The target is a DUF2255 family protein from Actinomycetes, or possibly one domain of it.

Target sequence: MTDWNEADLNRIGAAEELDLESERGDGTLRAPVTMWVVRAGDRLYVRSVKGTDGPWYRGTRSRHQGRVRAGGVRADVTFHDAAPNEYADVDAAYRTKYGRYPSIVEHVLTEQARASTLRLEPR

Starting minibinder sequence: SKEDIYKEIKWFIKFKEYNNMDKAFEVLIEKLKKYGTKEDAEKIKKLLKTNKTIASKKLIDAVEEILKR

Predicted complex (target, then binder):
Amino acid sequence: MTDWNEADLNRIGAAEELDLESERGDGTLRAPVTMWVVRAGDRLYVRSVKGTDGPWYRGTRSRHQGRVRAGGVRADVTFHDAAPNEYADVDAAYRTKYGRYPSIVEHVLTEQARASTLRLEPR
Amino acid sequence: SKEDIYKEIKWFIKFKEYNNMDKAFEVLIEKLKKYGTKEDAEKIKKLLKTNKTIASKKLIDAVEEILKR
Repeated sequence: MTDWNEADLNRIGAAEELDLESERGDGTLRAPVTMWVVRAGDRLYVRSVKGTDGPWYRGTRSRHQGRVRAGGVRADVTFHDAAPNEYADVDAAYRTKYGRYPSIVEHVLTEQARASTLRLEPR
Repeated sequence: SKEDIYKEIKWFIKFKEYNNMDKAFEVLIEKLKKYGTKEDAEKIKKLLKTNKTIASKKLIDAVEEILKR
């Protein structure tokens, strides 16, 4: 289990957008998908607005590993499913960071989107 | 309103997962018509040049109407 160093946590957590590349079964990277990212505590999270049916979320199921780029940081990561007891803190992080964009943020606050909450672990 | 209407529309255009969310996008287009500035419209026009795979006649018409005010 590897923690984010403080500089990377700050830079990624402050970035407006994150590019995510999941690994295929053979370890090659899929094309990047642009999404939002939030920091809650010392952890970083992403969600799919399509929930667990989202194509990029389903891509993470192959190896639970990939690469992210945000805030000038490129990092190899493991994707961990967040537990439901983490959802409220992640919801609050989205509202704090993106609440000025209500027509977008409401789509990551649905029960469907919550089920896709992934914690990003640096590797 | 005062919110960054350009950024909300940008993310609908840029985030592929928002395909087929036409009702939410229509709400944003109505906000653009009501509150959008010429600066907002110019930014969206530039964005549409580089993201032609998601084109909406309603969005294009709204942008052009604002620019001619």

Every structure and every change in binding described here is a computed prediction, not a measurement.

Q: What does I29L, in the binder's second helix, do to the starting design?

A: It is predicted to strengthen binding greatly, and the variant becomes the baseline. Neither isoleucine nor leucine makes steady contact with the target here. Elsewhere, binder E8 settles against target S103, while binder E17 loses its packing with target V49. These small shifts hardly explain the gain. Leucine generally suits a helix better than isoleucine does, so the benefit may lie in the binder's own fold.

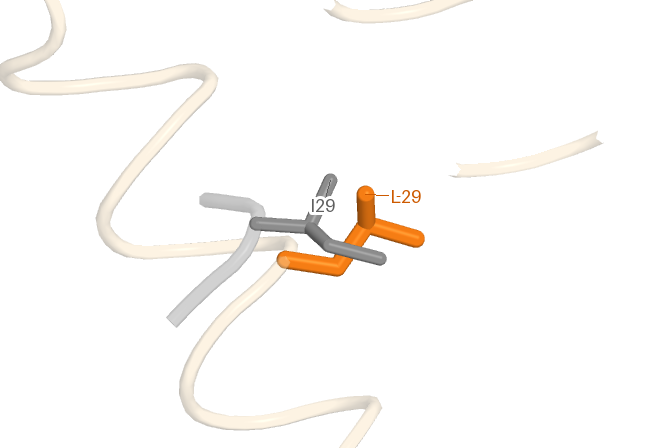
Binder swap I29L, with no target residue close enough to draw; in the close-ups, old side chains are gray, new ones orange and target residues blue. Dashes in these pictures mark polar contacts in a single prediction; the discussion ignores those that don't recur across predictions.

Q: How does the baseline respond to E3V + N19Q, both in binder loops?

A: The predicted effect is positive, and both swaps are carried forward. Binder E3 only grazes target R100, whereas V3 rests against target P102, a reasonable partner for a small nonpolar side chain. Binder Q19, like N19, just brushes target K50. Binder K2 also gains a backbone hydrogen bond to target R100, and binder E8 a hydrogen bond to target S103. The visible gains cluster on this target segment, but neither swap can be credited alone.

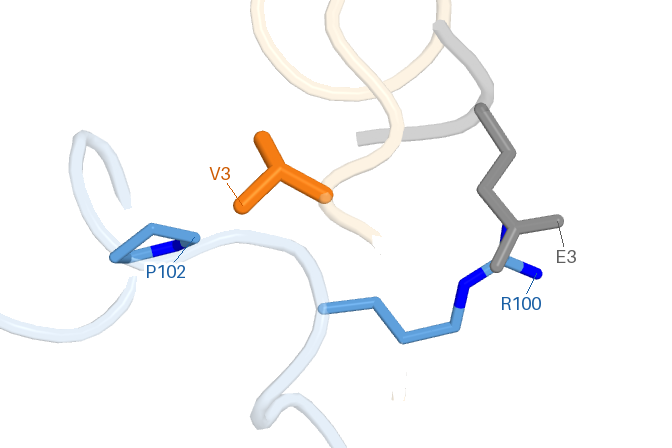
Binder swap E3V beside target R100 and P102, with the old binder overlaid on the new pose.

Q: What happens with S1M + V3F + E17K?

A: Predicted binding is sharply reduced, so the baseline stays. The variant cannot be placed reliably on the target, leaving only the old contacts as a guide. Binder S1 skims target R100, and binder V3 lies against target P102. Binder E17, in a loop, hydrogen-bonds to target S48, W56 and the V49 backbone, and touches K50. Lysine cannot accept those hydrogen bonds and would bring positive charge near target K50. That makes E17K the likeliest cause, though the other swaps may contribute.

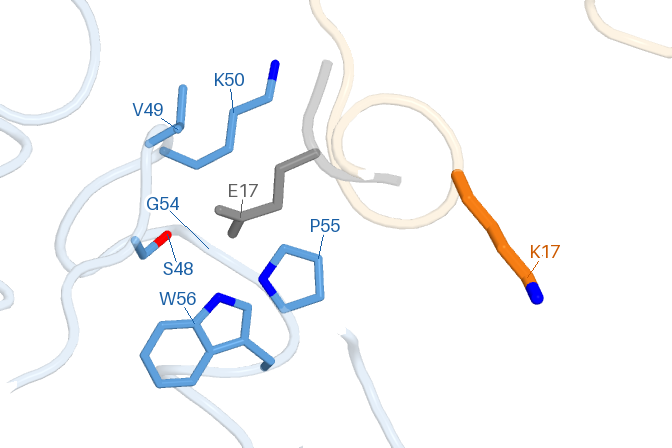
Binder swap E17K, overlaid on the baseline pose near target S48, V49, K50 and W56.

Q: What is the effect of K23S, in the binder's second helix?

A: The variant scores below the baseline and is dropped. Neither side chain has a steady contact with the target, so the interface offers no explanation. Serine is a poorer helix former than lysine and may make this helix less stable.

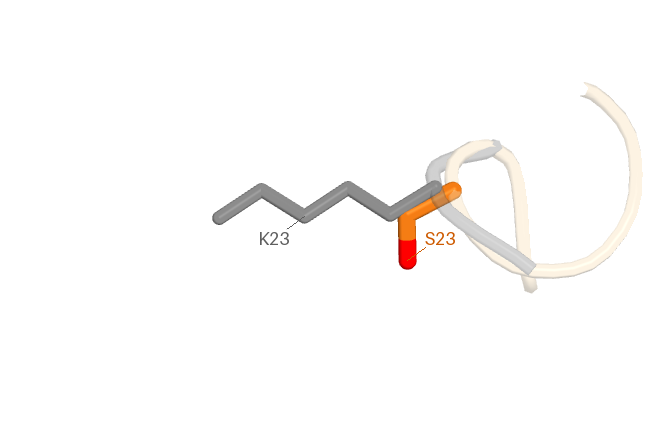
Binder swap K23S, with no target residue near enough to show.

Q: How does F25L, in the same helix, fare?

A: It is predicted to impair binding and is not kept. Position 25 stays clear of the target with either residue. Yet binder K2 and D4 lose their backbone hydrogen bonds to target R100, and binder F12 leaves target I104, although binder E17 regains packing with target V49. The larger phenylalanine may help hold the binder's helices in position.

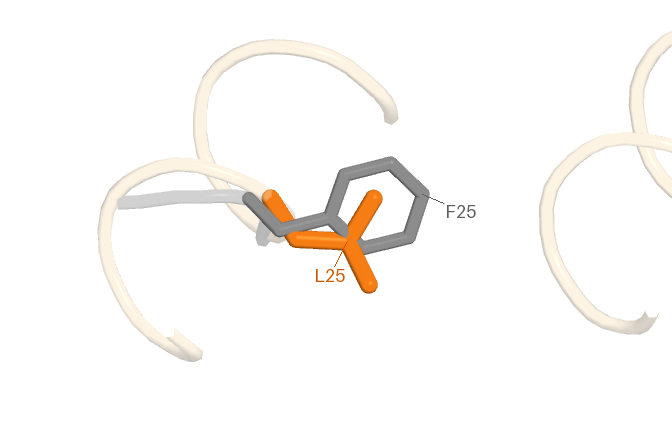
Binder swap F25L, with no target residue within drawing range.

Q: What comes of K23S + K31R, both in the second helix?

A: The predicted effect is strongly negative, and the baseline stands. Binder S23 again makes no steady contact, and R31 hydrogen-bonds to target S103 just as K31 does. Elsewhere, the salt bridge from binder K10 to target E17 is lost, as is the contact of binder M21 with target V49, while some new packing forms at those same target residues. The drop exceeds that of K23S alone, suggesting that arginine adds a cost.

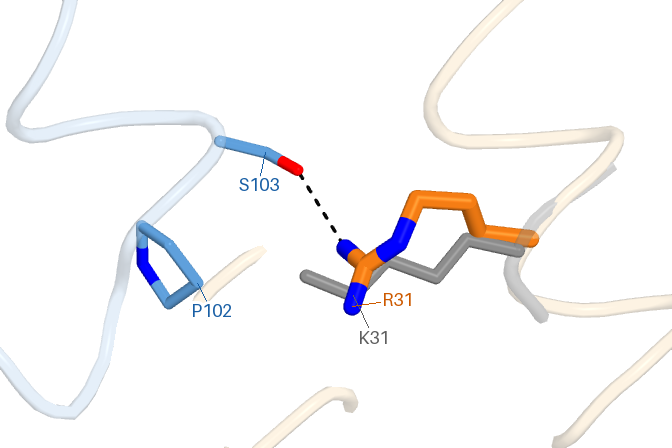
Binder swap K31R next to target P102 and S103.

Q: What does K10M + W11M + E17D do, changing the first helix and the loop after it?

A: This variant scores far below the baseline and is set aside. Binder M10 has no charge with which to keep the salt bridge to target E17. Binder M11 still lies against target E16, W36 and Y101, but lacks tryptophan's hydrogen bond to target E17. The shorter binder D17 keeps the glutamate's hydrogen bonds, yet touches target V49 in place of K50 and W56. Binder K7 also loses its salt bridge to target E16. With so much polar pairing gone at once, no single swap can be blamed.

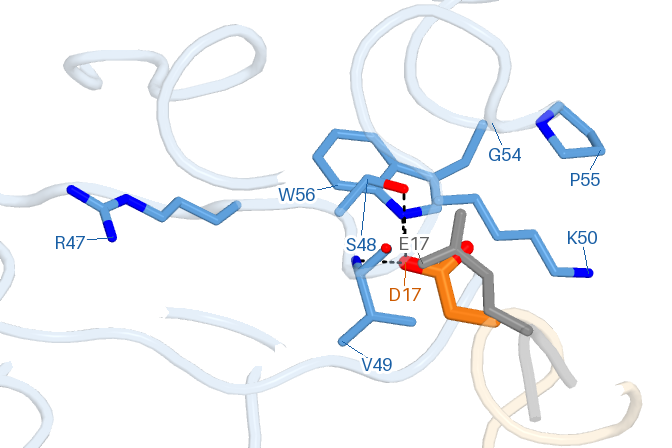
Binder swap E17D among target S48, V49, K50 and W56.

Q: What is the result of the loop swaps K2L + V3L + E17A?

A: They are predicted to weaken binding severely, so none is kept. The binder shifts on the target. Binder L2 and L3 lose the links their predecessors have to target R100 and P102. Binder A17 has no polar side chain to bond with target S48, V49 and W56, and merely grazes V49 and H107. Binder F15 finds new contacts with target V49 and I104, but these apparently cannot make up for losing both attachment points.

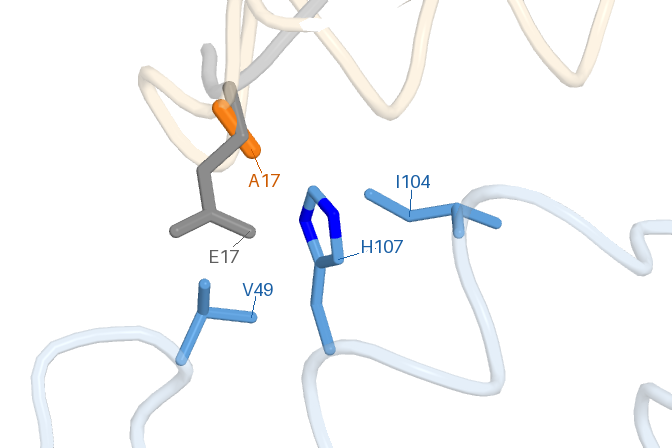
Binder swap E17A near target V49, I104 and H107, with the old binder overlaid on the new pose.

Q: What does K31R do by itself?

A: Predicted binding is reduced, and lysine stays. Both binder side chains hydrogen-bond to target S103, and the other contacts hold, so the contacts do not explain the decline. Keeping the charge and the hydrogen-bond partner does not guarantee an equivalent residue.

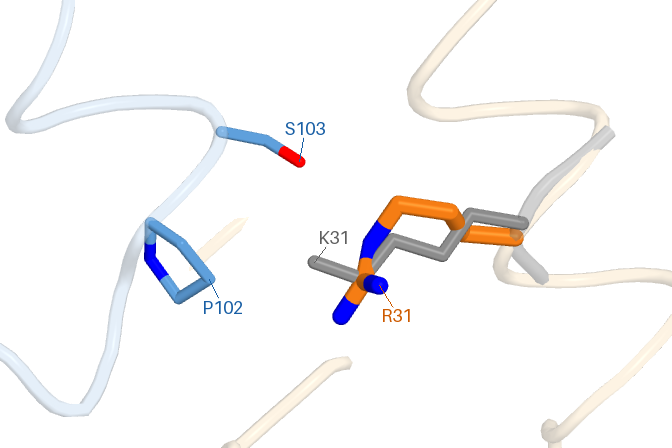
The single binder swap K31R, shown with target P102 and S103.

Q: How does V3S + K31R compare with the baseline?

A: It scores below the baseline, which is retained. Binder S3 gives up valine's contact with target P102, though binder E8 now touches that proline, and R31 keeps the bond to target S103. Binder K2 loses its backbone bond to target R100, and binder K10 its salt bridge to target E17. Since K31R alone gives a similar result, there is no clear penalty to assign to V3S.

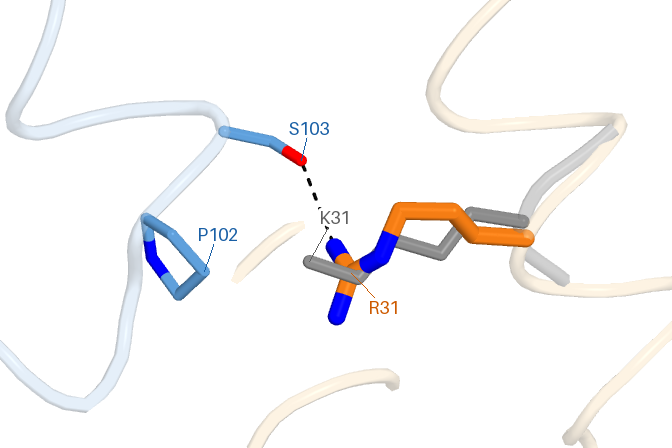
Binder swap K31R in the V3S + K31R variant, beside target P102 and S103.

Q: What happens with E8F, in the binder's first helix?

A: The predicted effect is heavily negative, and the swap is rejected. No dependable bound arrangement emerges. In the baseline, binder E8 fits against target Y101, S103 and I104, and hydrogen-bonds to S103, including its backbone. A phenyl ring cannot make those bonds and is probably too bulky for the space.

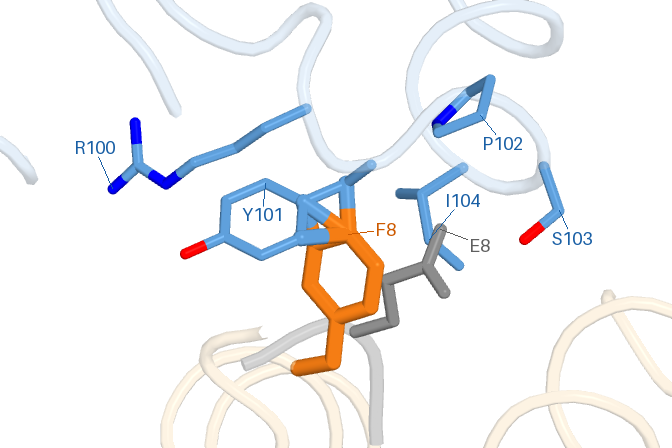
Binder swap E8F by target Y101, S103 and I104.

Q: And with E8D at the same position?

A: It too is predicted to impair binding severely, and glutamate stays. Again the binder's placement is uncertain, so no new contacts can be read. Aspartate keeps the negative charge but is one carbon shorter and less suited to a helix. Together, the E8 variants suggest that the site around target S103 needs both a hydrogen-bond acceptor and the reach to deliver it.

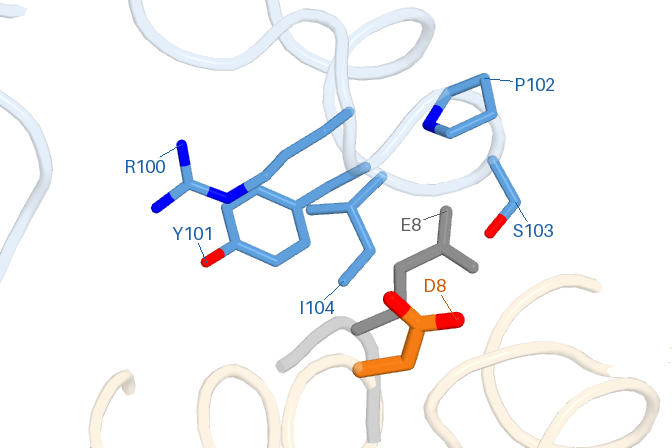
Binder swap E8D by target Y101, S103 and I104.

Q: What is the effect of A55E, in a binder loop?

A: Predicted binding is essentially unchanged, and the baseline remains. Neither residue touches the target steadily. Binder L28 gains a contact with target S103, while binder F12 loses one with target I104. Away from the interface, this position appears to tolerate an added charge.

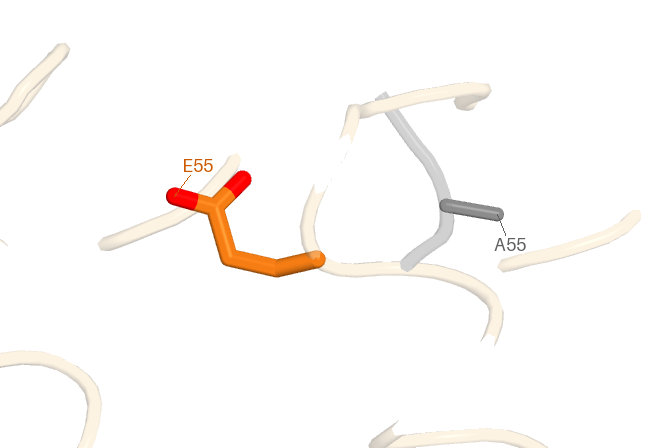
Binder swap A55E, with the old binder overlaid on the new pose and no target residue close enough to draw.

Q: How does F15L + K31R fare?

A: It scores about level with the baseline and is not adopted. Binder L15, in the loop after the first helix, covers target T34, M35 and W36 as phenylalanine does, and R31 still bonds to target S103. Binder K10 and W11 lose their polar links to target E17, while binder D4 and E8 gain contacts with target R100 and P102. Because K31R alone is unfavorable, the even result suggests that leucine offsets its cost.

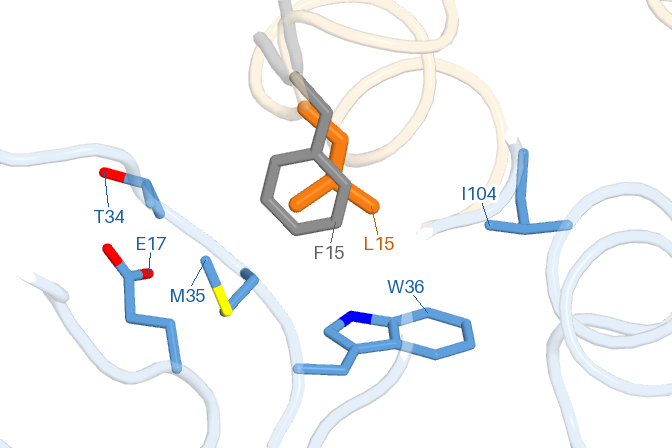
Binder swap F15L facing target T34, M35 and W36.

Q: What does E17R do in that same binder loop?

A: It is predicted to weaken binding drastically, so glutamate is retained. As in the lysine-containing variant, the binder finds no reliable position. This time the swap stands alone, which shows that the position matters in itself. Arginine is larger, positive and a hydrogen-bond donor, probably a poor match for target S48, W56 and the V49 backbone, with K50 alongside.

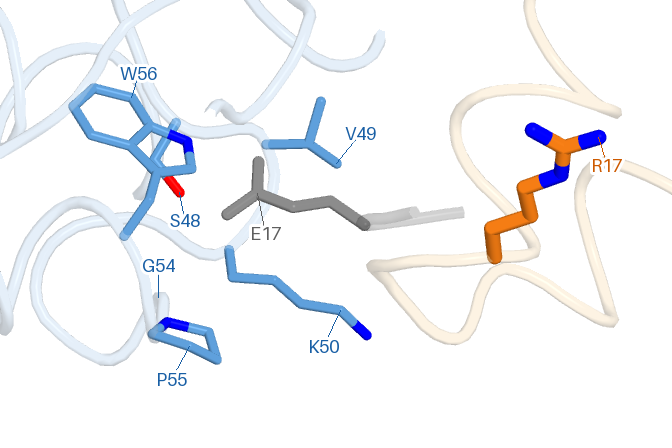
Binder swap E17R, overlaid on the baseline pose near target S48, V49, K50 and W56.

Q: What comes of V3S + F15L + Y18F, all in binder loops?

A: The combination is predicted to improve binding and becomes the baseline. Binder S3 lets go of target P102, and L15 keeps target M35 and W36 but not T34. Binder F18 lacks tyrosine's hydrogen bond to the target I104 backbone, yet still nestles against V49, I104 and H107. Binder W11 gains packing with target E17 and I104, and binder K14 with target T34. The backbone bonds to target R100 and binder K10's salt bridge disappear. Better nonpolar fit may outweigh these losses, though the credit cannot be divided among the swaps.

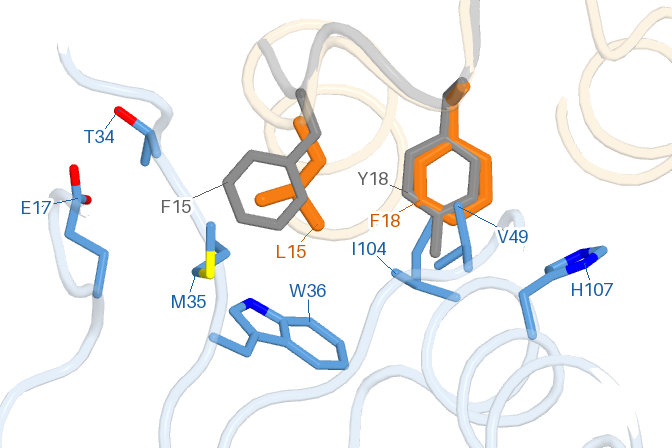
Binder swaps F15L and Y18F with target M35, W36, V49, I104 and H107.

That variant is the best design overall. It differs from the start by E3S + F15L + Y18F + N19Q + I29L, scores far above it, and has a confidently predicted interface.

Final sequence: SKSDIYKEIKWFIKLKEFQNMDKAFEVLLEKLKKYGTKEDAEKIKKLLKTNKTIASKKLIDAVEEILKR

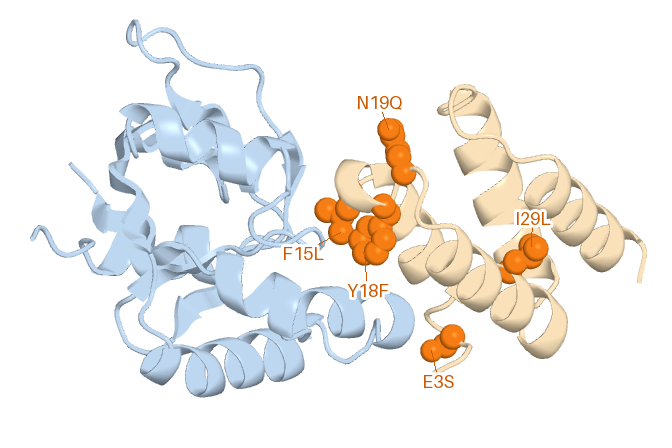
The final complex, with the target pale blue, the binder pale orange and side chains that differ from the start as orange spheres.

For this target, the predictions favor glutamate at binder positions 8 and 17. E8 reaches target S103 beside Y101 and I104, while binder E17 bonds to target S48, W56 and the V49 backbone. Every variant changing either glutamate scores far lower, even with aspartate, although at position 17 only arginine is tried alone.

Around these anchors, the models favor nonpolar coverage: tryptophan at binder position 11 against target W36, Y101 and I104, leucine at 15 on target M35 and W36, and phenylalanine at 18 with methionine at 21 on target V49 and H107. Binder K14 supplies a salt bridge to target E17, and lysine is preferred to arginine at binder position 31, facing target S103. The best design does without binder K10's salt bridge or a steady contact at position 3.

Away from the target, the predictions favor binder L29, F25 and K23, perhaps because they support the fold. The swaps to avoid are those that shorten the glutamate or add a ring at position 8, put positive charge at 17, or trim the side chains at 23 and 25.